# Antibody Fv variants against the H15 domain of heterochromatin protein 1-binding protein 3

The target was the H15 domain of heterochromatin protein 1-binding protein 3 from Bos taurus.

Target sequence: PRPKMDAILTEAIKACFQKSGASVVAIRKYIIHKYPSLELERRGYLLKQALKRELNRGVIKQVKGKGASGSFVVVQ

Starting Fv (heavy chain H: and light chain L:, each numbered sequentially): VH: EVTLKESGPALVKPTQTLTLTCTFSGFSMSTFGVIIGWIRQPPGKALEWLANIYSDDRKYYNPSLKNRLTISKDTSKNQVVLTMTNMDPVDTATYYCARIDFDAASVWGQGTMVTVSS VL: DIQMTQSPSSLSASVGDRVTITCLASEDILGVLAWYQQKPGKAPKLLIYAASNLESGVPSRFSGSGSGTDYTLTISSLQPEDFATYYCQQLFFAPYTFGGGTKVEIK

Predicted complex (target, then binder):
Amino acid sequence: PRPKMDAILTEAIKACFQKSGASVVAIRKYIIHKYPSLELERRGYLLKQALKRELNRGVIKQVKGKGASGSFVVVQ
Amino acid sequence: EVTLKESGPALVKPTQTLTLTCTFSGFSMSTFGVIIGWIRQPPGKALEWLANIYSDDRKYYNPSLKNRLTISKDTSKNQVVLTMTNMDPVDTATYYCARIDFDAASVWGQGTMVTVSS
Amino acid sequence: DIQMTQSPSSLSASVGDRVTITCLASEDILGVLAWYQQKPGKAPKLLIYAASNLESGVPSRFSGSGSGTDYTLTISSLQPEDFATYYCQQLFFAPYTFGGGTKVEIK
């Protein structure tokens, strides 16, 4: 089964989608607000690991062209 | 217009407790997602993040200062208070409060210089 | 903790020069990085947020770039009012550490 953090990440990407993707800053803000018990402010590895897993699975992809901030979309 | 201003003593003796107040206007701590932080800068040295407080009362502290820091808010007064115990001459610095967005400290107070000496 | 290594610690340049300042993060911060300008006796002022976004009111000669662990602030044509110290800060996760600063002096 998929870790709960991975489902939270996908939820955040869908909720924060604008134009061609959701930025890391927007994703972080969403998760920090809605899931405060994760303490993402101190446990950034949770977000990095979820991004890595979901990218490897092809569930999300990174959209290029936004400088260093990065943006993500859920693959249909 | 968003503004912040720090207030507190200019001089503190070693071992005493420092209390600093950040008074702000142009926004409210009752507003969702508001974060106020404290940053200090020793004379001629780099900036150091101290603590953040969220509008929902979550608090985060720089672990290098361990149990010396306490941050609190008074939403009705538009104030955030930082308390730092057991002051030492190495804590001499300018102390700033700032409004923190998740991607930057977007608005800074002017700073208040605190000197710790006998 | 994420360490931010800023280089150079100081530099001198002429008006009109292209100036580049770098910050290296000890781990990937996914572009969650800000650049600040601080003039003597003043509070820092935000220049760049999220690595590459120019804050409103900041001259277009300032730009930010980079990804992963490597980030750069560029001043395309240095002006006399750009005499200041510049700091980077990562805001990916706490403690929200600053770089050591880069002092820019005009020749």

All structures and effects on binding were computed with a model, not measured.

## Candidate 1: glutamine in place of L:Ala50

Glutamine in place of L:Ala50, in CDR-L2, was predicted to impair binding relative to the starting design. The alanine had only grazed target Val25 and Ser69, whereas the longer glutamine rested against Val25.

Elsewhere, H:Asp103 lost its own contact with that valine, and H:Tyr54 and H:Arg58 lost their packing against target Glu41 and Pro36, respectively. L:Leu30 and L:Phe93 picked up contacts, but apparently not enough to compensate. The extra bulk may have shifted the Fv at the heavy chain's expense. The starting design remained the current lead.

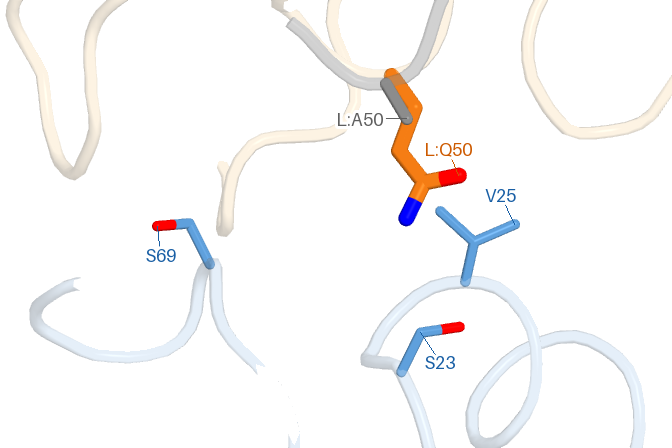
Glutamine (orange) in place of L:Ala50 (gray), with target Ser23, Val25 and Ser69 in blue. In every panel, a dashed line is a polar contact in that particular model; the text follows the consensus of the predictions, so the two can differ.

## Candidate 2: leucine in place of H:Phe102

With leucine in place of H:Phe102, in CDR-H3, the modelled interaction got stronger. The phenylalanine had lain against Lys29 and Ile32 on a target helix. Leucine kept those contacts, added target His33 and formed a hydrogen bond from its backbone to target Arg28.

A smaller, branched hydrophobic side chain plausibly let the loop settle better against the helix. Some contacts were lost, including the hydrogen bond from H:Arg58 to the backbone of target Ile32, while L:Phe93 gained contact with target Arg42. This candidate became the current lead.

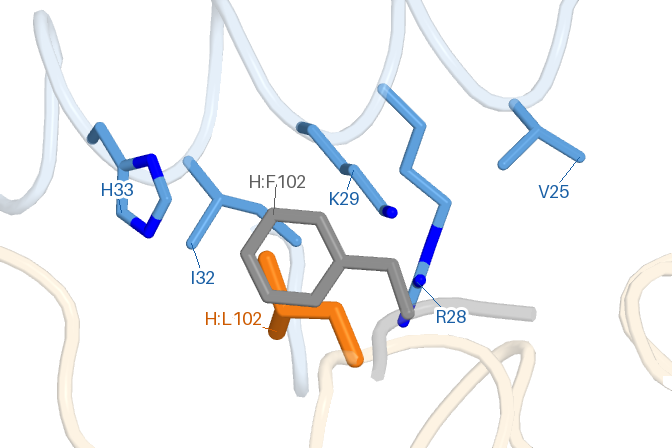
Leucine in place of H:Phe102, with target Val25, Arg28, Lys29, Ile32 and His33.

## Candidate 3: isoleucine in place of H:Asp103

Isoleucine in place of H:Asp103, the next residue in CDR-H3, left predicted binding about the same. The aspartate had touched target Val25 and formed a salt bridge with target Lys29. Isoleucine kept only the valine contact.

Meanwhile, H:Arg58 regained its hydrogen bond to target Ile32, and L:Leu30 formed a backbone hydrogen bond with target Ala68. Either the salt bridge was worth little or these gains offset it. The edit was not kept.

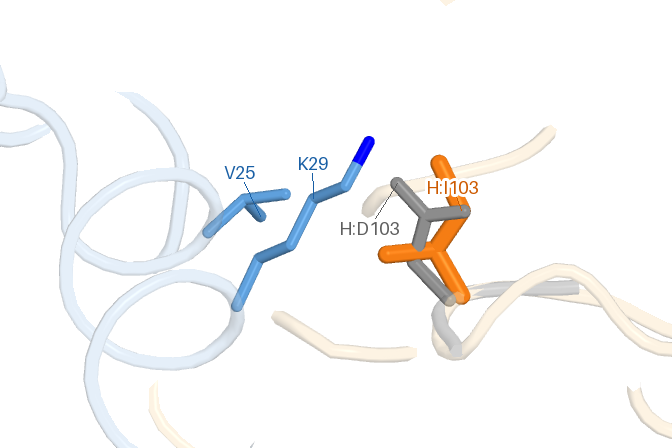
Isoleucine in place of H:Asp103, with target Val25 and Lys29.

## Candidate 4: serine in place of H:Phe32

The candidate with serine in place of H:Phe32, in CDR-H1, was expected to bind about as well as the current lead. The aromatic ring had leaned on target His33, which the short serine hardly reached.

A hydrogen bond also appeared between L:Tyr96 and the backbone of target Glu41. The ring's contact therefore seemed dispensable, or at least easy to compensate for. The current lead kept its phenylalanine.

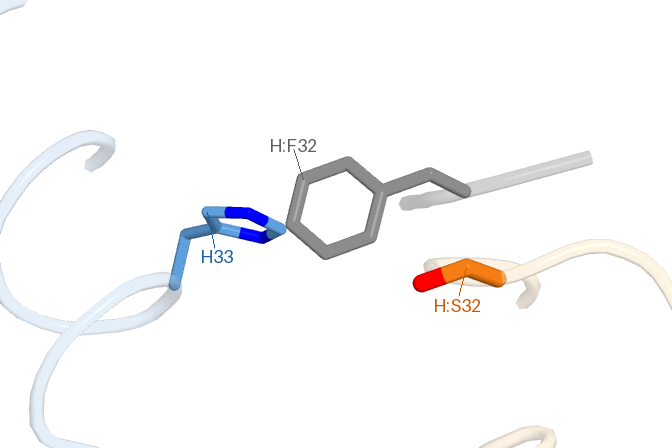
Serine in place of H:Phe32, beside target His33.

## Candidate 5: aspartate in place of L:Glu27

In CDR-L1, aspartate in place of L:Glu27 made no appreciable difference to the modelled interaction. Both acids formed a salt bridge with target Lys48, and neighboring L:Asp28 now also packed against that lysine.

Lysine's long, flexible side chain could probably accommodate a partner one methylene shorter. Because the charge was conserved, this comparison did not show how much the salt bridge itself mattered. Glutamate stayed.

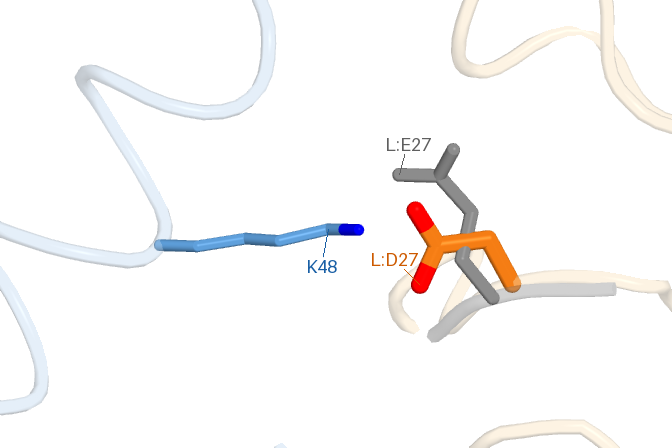
Aspartate in place of L:Glu27, beside target Lys48.

## Candidate 6: proline in place of H:Phe32

Proline in place of H:Phe32 was predicted neither to improve nor to impair binding. Like serine, it gave up nearly all contact with target His33. In the light chain, L:Leu30 traded target Val24 for Leu51.

Both a small polar residue and a backbone-constraining one had now been tolerated here, which suggested that this CDR-H1 side chain contributed little. The current lead was unchanged.

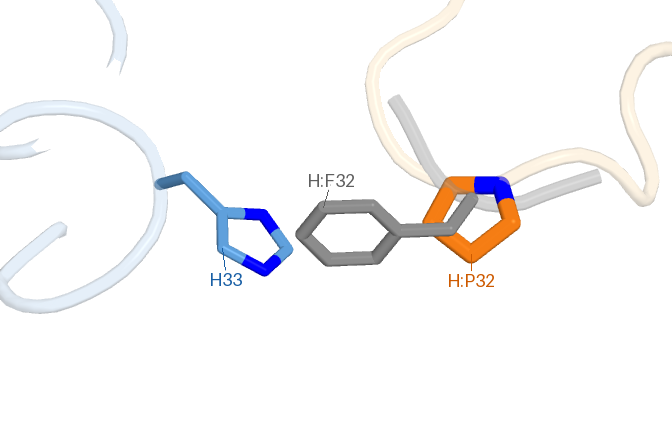
Proline in place of H:Phe32, beside target His33.

## Candidate 7: valine in place of L:Ala94

Valine in place of L:Ala94, in CDR-L3, was predicted to improve binding. The alanine had shared a backbone-to-backbone hydrogen bond with Glu41, in a target loop. Valine preserved it and also pressed against target Arg42, a contact that neighboring L:Phe93 gave up.

The added methyl groups probably fitted this loop more snugly, and beta branching may have helped hold the backbone in its hydrogen-bonding shape. The edit joined H:Leu102 in the current lead.

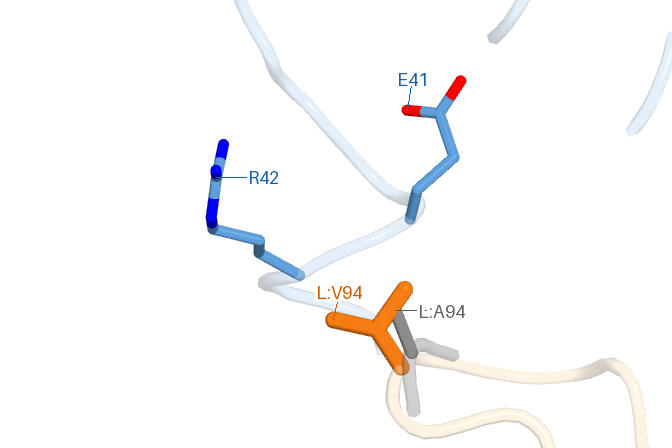
Valine in place of L:Ala94, with target Glu41 and Arg42.

## Candidate 8: alanine in place of L:Gly31

The modelled interaction held steady with alanine in place of L:Gly31, in CDR-L1. The glycine had sat at the fringe of target Val25 and Ala68, and the alanine made only glancing contact with Val25.

Next door, L:Leu30 gained contacts with target Leu51 and Ser69, to no evident benefit. There seemed to be room for a methyl group but little for it to do, and the edit was not carried forward.

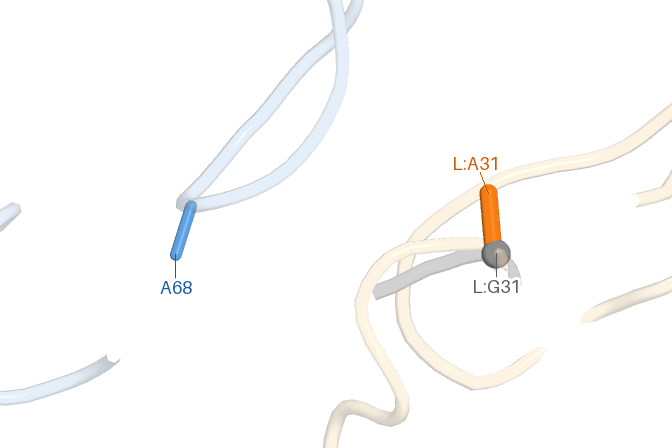
Alanine in place of L:Gly31, with target Ala68.

## Candidate 9: tryptophan in place of H:Asp103

Tryptophan in place of H:Asp103 gave a candidate expected to be neither a stronger nor a weaker binder. The large ring lay against target Val25 and Lys29, as the aspartate had, but could not form the salt bridge to Lys29. H:Leu102 also lost touch with target His33.

Together with the isoleucine result, this suggested a permissive CDR-H3 position, where charge was not required and extra hydrophobic surface brought no net gain. Aspartate was retained.

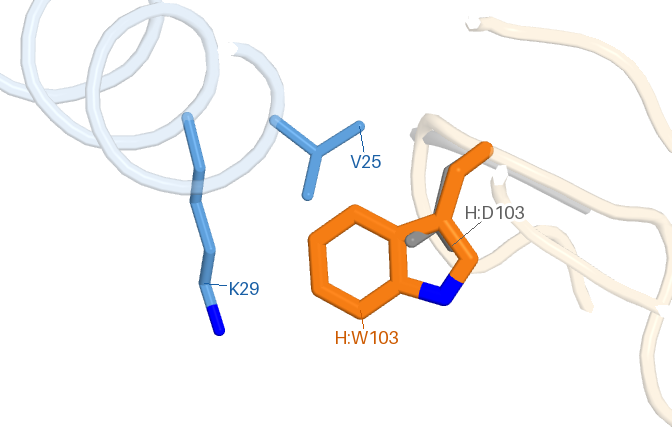
Tryptophan in place of H:Asp103, with target Val25 and Lys29.

## Candidate 10: phenylalanine in place of H:Leu102

Phenylalanine in place of H:Leu102 restored the starting CDR-H3 residue, and the modelled interaction got weaker. The ring still reached target Lys29, Ile32 and His33, but the backbone hydrogen bond to target Arg28 disappeared. So did the salt bridge from H:Asp103 to target Lys29 and the contact between L:Val32 and target Arg28, although the light chain gained contacts elsewhere.

Since both side chains touched the same helix residues, the difference probably lay in how they positioned the loop. This agreed with candidate 2, and leucine stayed in the current lead.

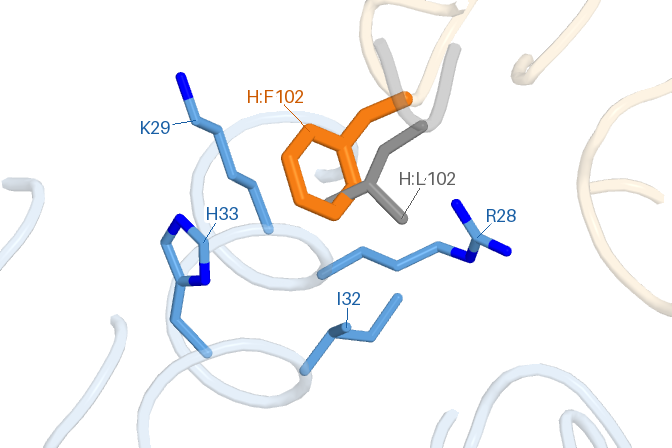
Phenylalanine in place of H:Leu102, with target Arg28, Lys29, Ile32 and His33.

## Candidate 11: glutamate in place of L:Phe93

With glutamate in place of L:Phe93, in CDR-L3, the Fv was expected to be a stronger binder. In the current lead, the phenylalanine had merely skimmed target Leu40, Glu41, Arg42 and Gly44. Glutamate settled against Arg42 and hydrogen-bonded to the backbone of Gly44.

An exposed stretch of backbone offers polar groups that a phenyl ring cannot satisfy well, which likely explained the gain. Although an arginine was close by, no salt bridge was seen. This candidate became the current lead.

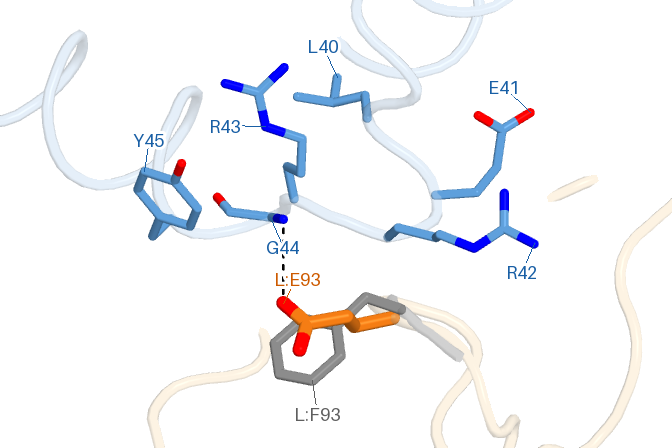
Glutamate in place of L:Phe93, with target residues Leu40 through Tyr45.

## Candidate 12: asparagine in place of L:Glu93

Predicted binding was essentially unchanged by asparagine in place of L:Glu93. The neutral amide kept the packing against target Arg42 and the hydrogen bond to the backbone of target Gly44, and added a bond to the Arg42 backbone.

This implied that glutamate's advantage over phenylalanine came more from hydrogen bonding and fit than from negative charge. The current lead kept glutamate.

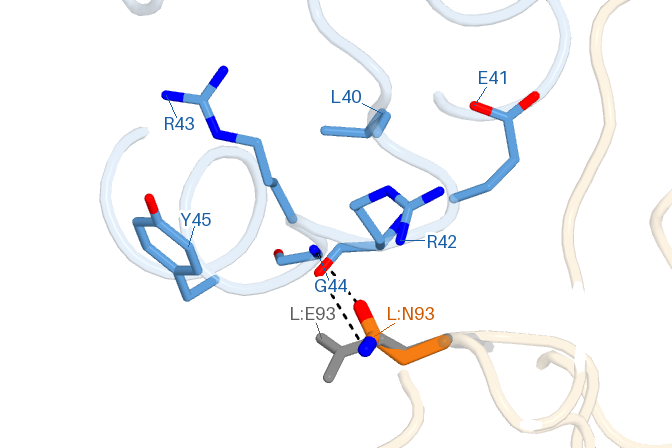
Asparagine in place of L:Glu93, with target residues Leu40 through Tyr45.

## Candidate 13: histidine in place of H:Gly33

Histidine in place of H:Gly33, in CDR-H1, had no clear effect on the modelled interaction. The glycine had scarcely met target His33. The new side chain rested against it, but H:Phe32 lost its contact with the same residue.

One ring seemed simply to have taken over from another. L:Val94 also picked up contact with target Arg42, but the edit was not adopted.

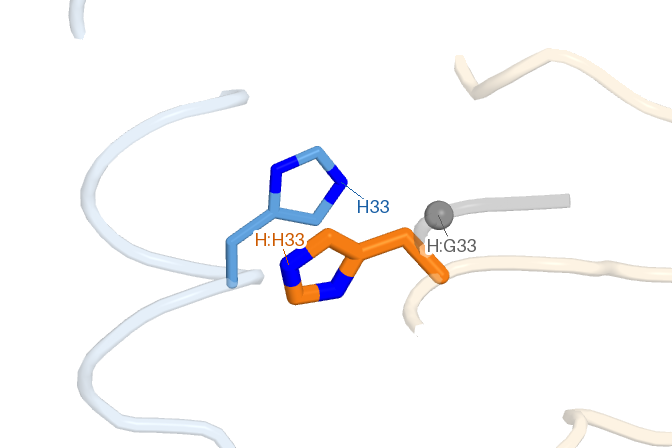
Histidine in place of H:Gly33, beside target His33.

## Candidate 14: valine in place of H:Ile36

The candidate carrying valine in place of H:Ile36, in CDR-H1, was predicted to bind much like the current lead. Neither residue made lasting contact with the target, so trimming a carbon plausibly mattered little. A contact appeared between L:Ser52 and target Ala68, with no obvious link to the edit. Isoleucine was kept.

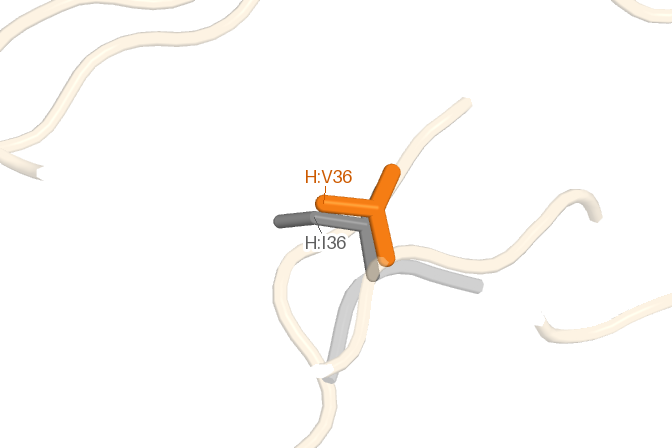
Valine in place of H:Ile36, with no target residue near enough to be drawn.

## The final design and what the predictions favored

The best design overall was candidate 11, which combined H:Leu102, L:Glu93 and L:Val94. It was expected to be a far stronger binder than the starting Fv, and its interface was modelled with confidence.

Final sequence: VH: EVTLKESGPALVKPTQTLTLTCTFSGFSMSTFGVIIGWIRQPPGKALEWLANIYSDDRKYYNPSLKNRLTISKDTSKNQVVLTMTNMDPVDTATYYCARIDLDAASVWGQGTMVTVSS VL: DIQMTQSPSSLSASVGDRVTITCLASEDILGVLAWYQQKPGKAPKLLIYAASNLESGVPSRFSGSGSGTDYTLTISSLQPEDFATYYCQQLFEVPYTFGGGTKVEIK

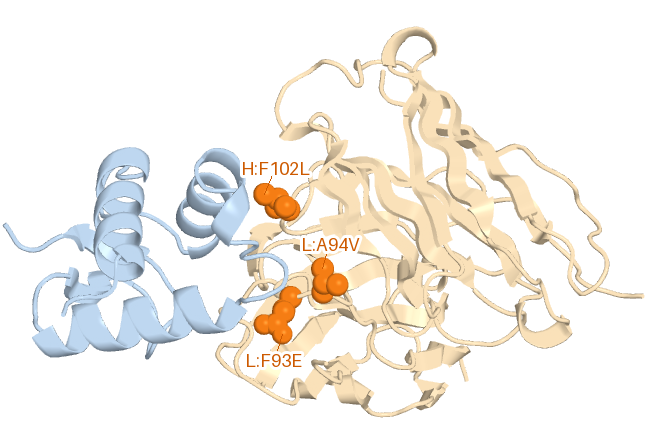
The whole final complex, with the target in pale blue, the Fv in pale orange and the side chains that differ from the start as orange spheres.

On the target helix bearing Arg28, Lys29, Ile32 and His33, the predictions favored a medium-sized aliphatic side chain, H:Leu102, with its backbone bonded to Arg28. Along target Glu41 to Gly44, they favored a polar residue able to bond to the backbone, L:Glu93 or L:Asn93, followed by the small, branched L:Val94.

Other contacts ran through positions that were never edited, so their individual worth remained untested. H:Tyr54 and H:Tyr60 hydrogen-bonded to target Glu41, and H:Arg58 paired with its charge. The backbones of L:Leu91 and L:Phe92 engaged target Arg28, while L:Leu30 covered a hydrophobic patch including target Val24, Leu47 and Leu51.

Either acid served at L:Glu27, opposite target Lys48, and the edits tried at H:Phe32, H:Gly33, H:Ile36, H:Asp103 and L:Gly31 made little predicted difference. The residues to avoid, according to the predictions, were phenylalanine in place of H:Leu102 or L:Glu93, and glutamine in place of the small L:Ala50 beside target Val25.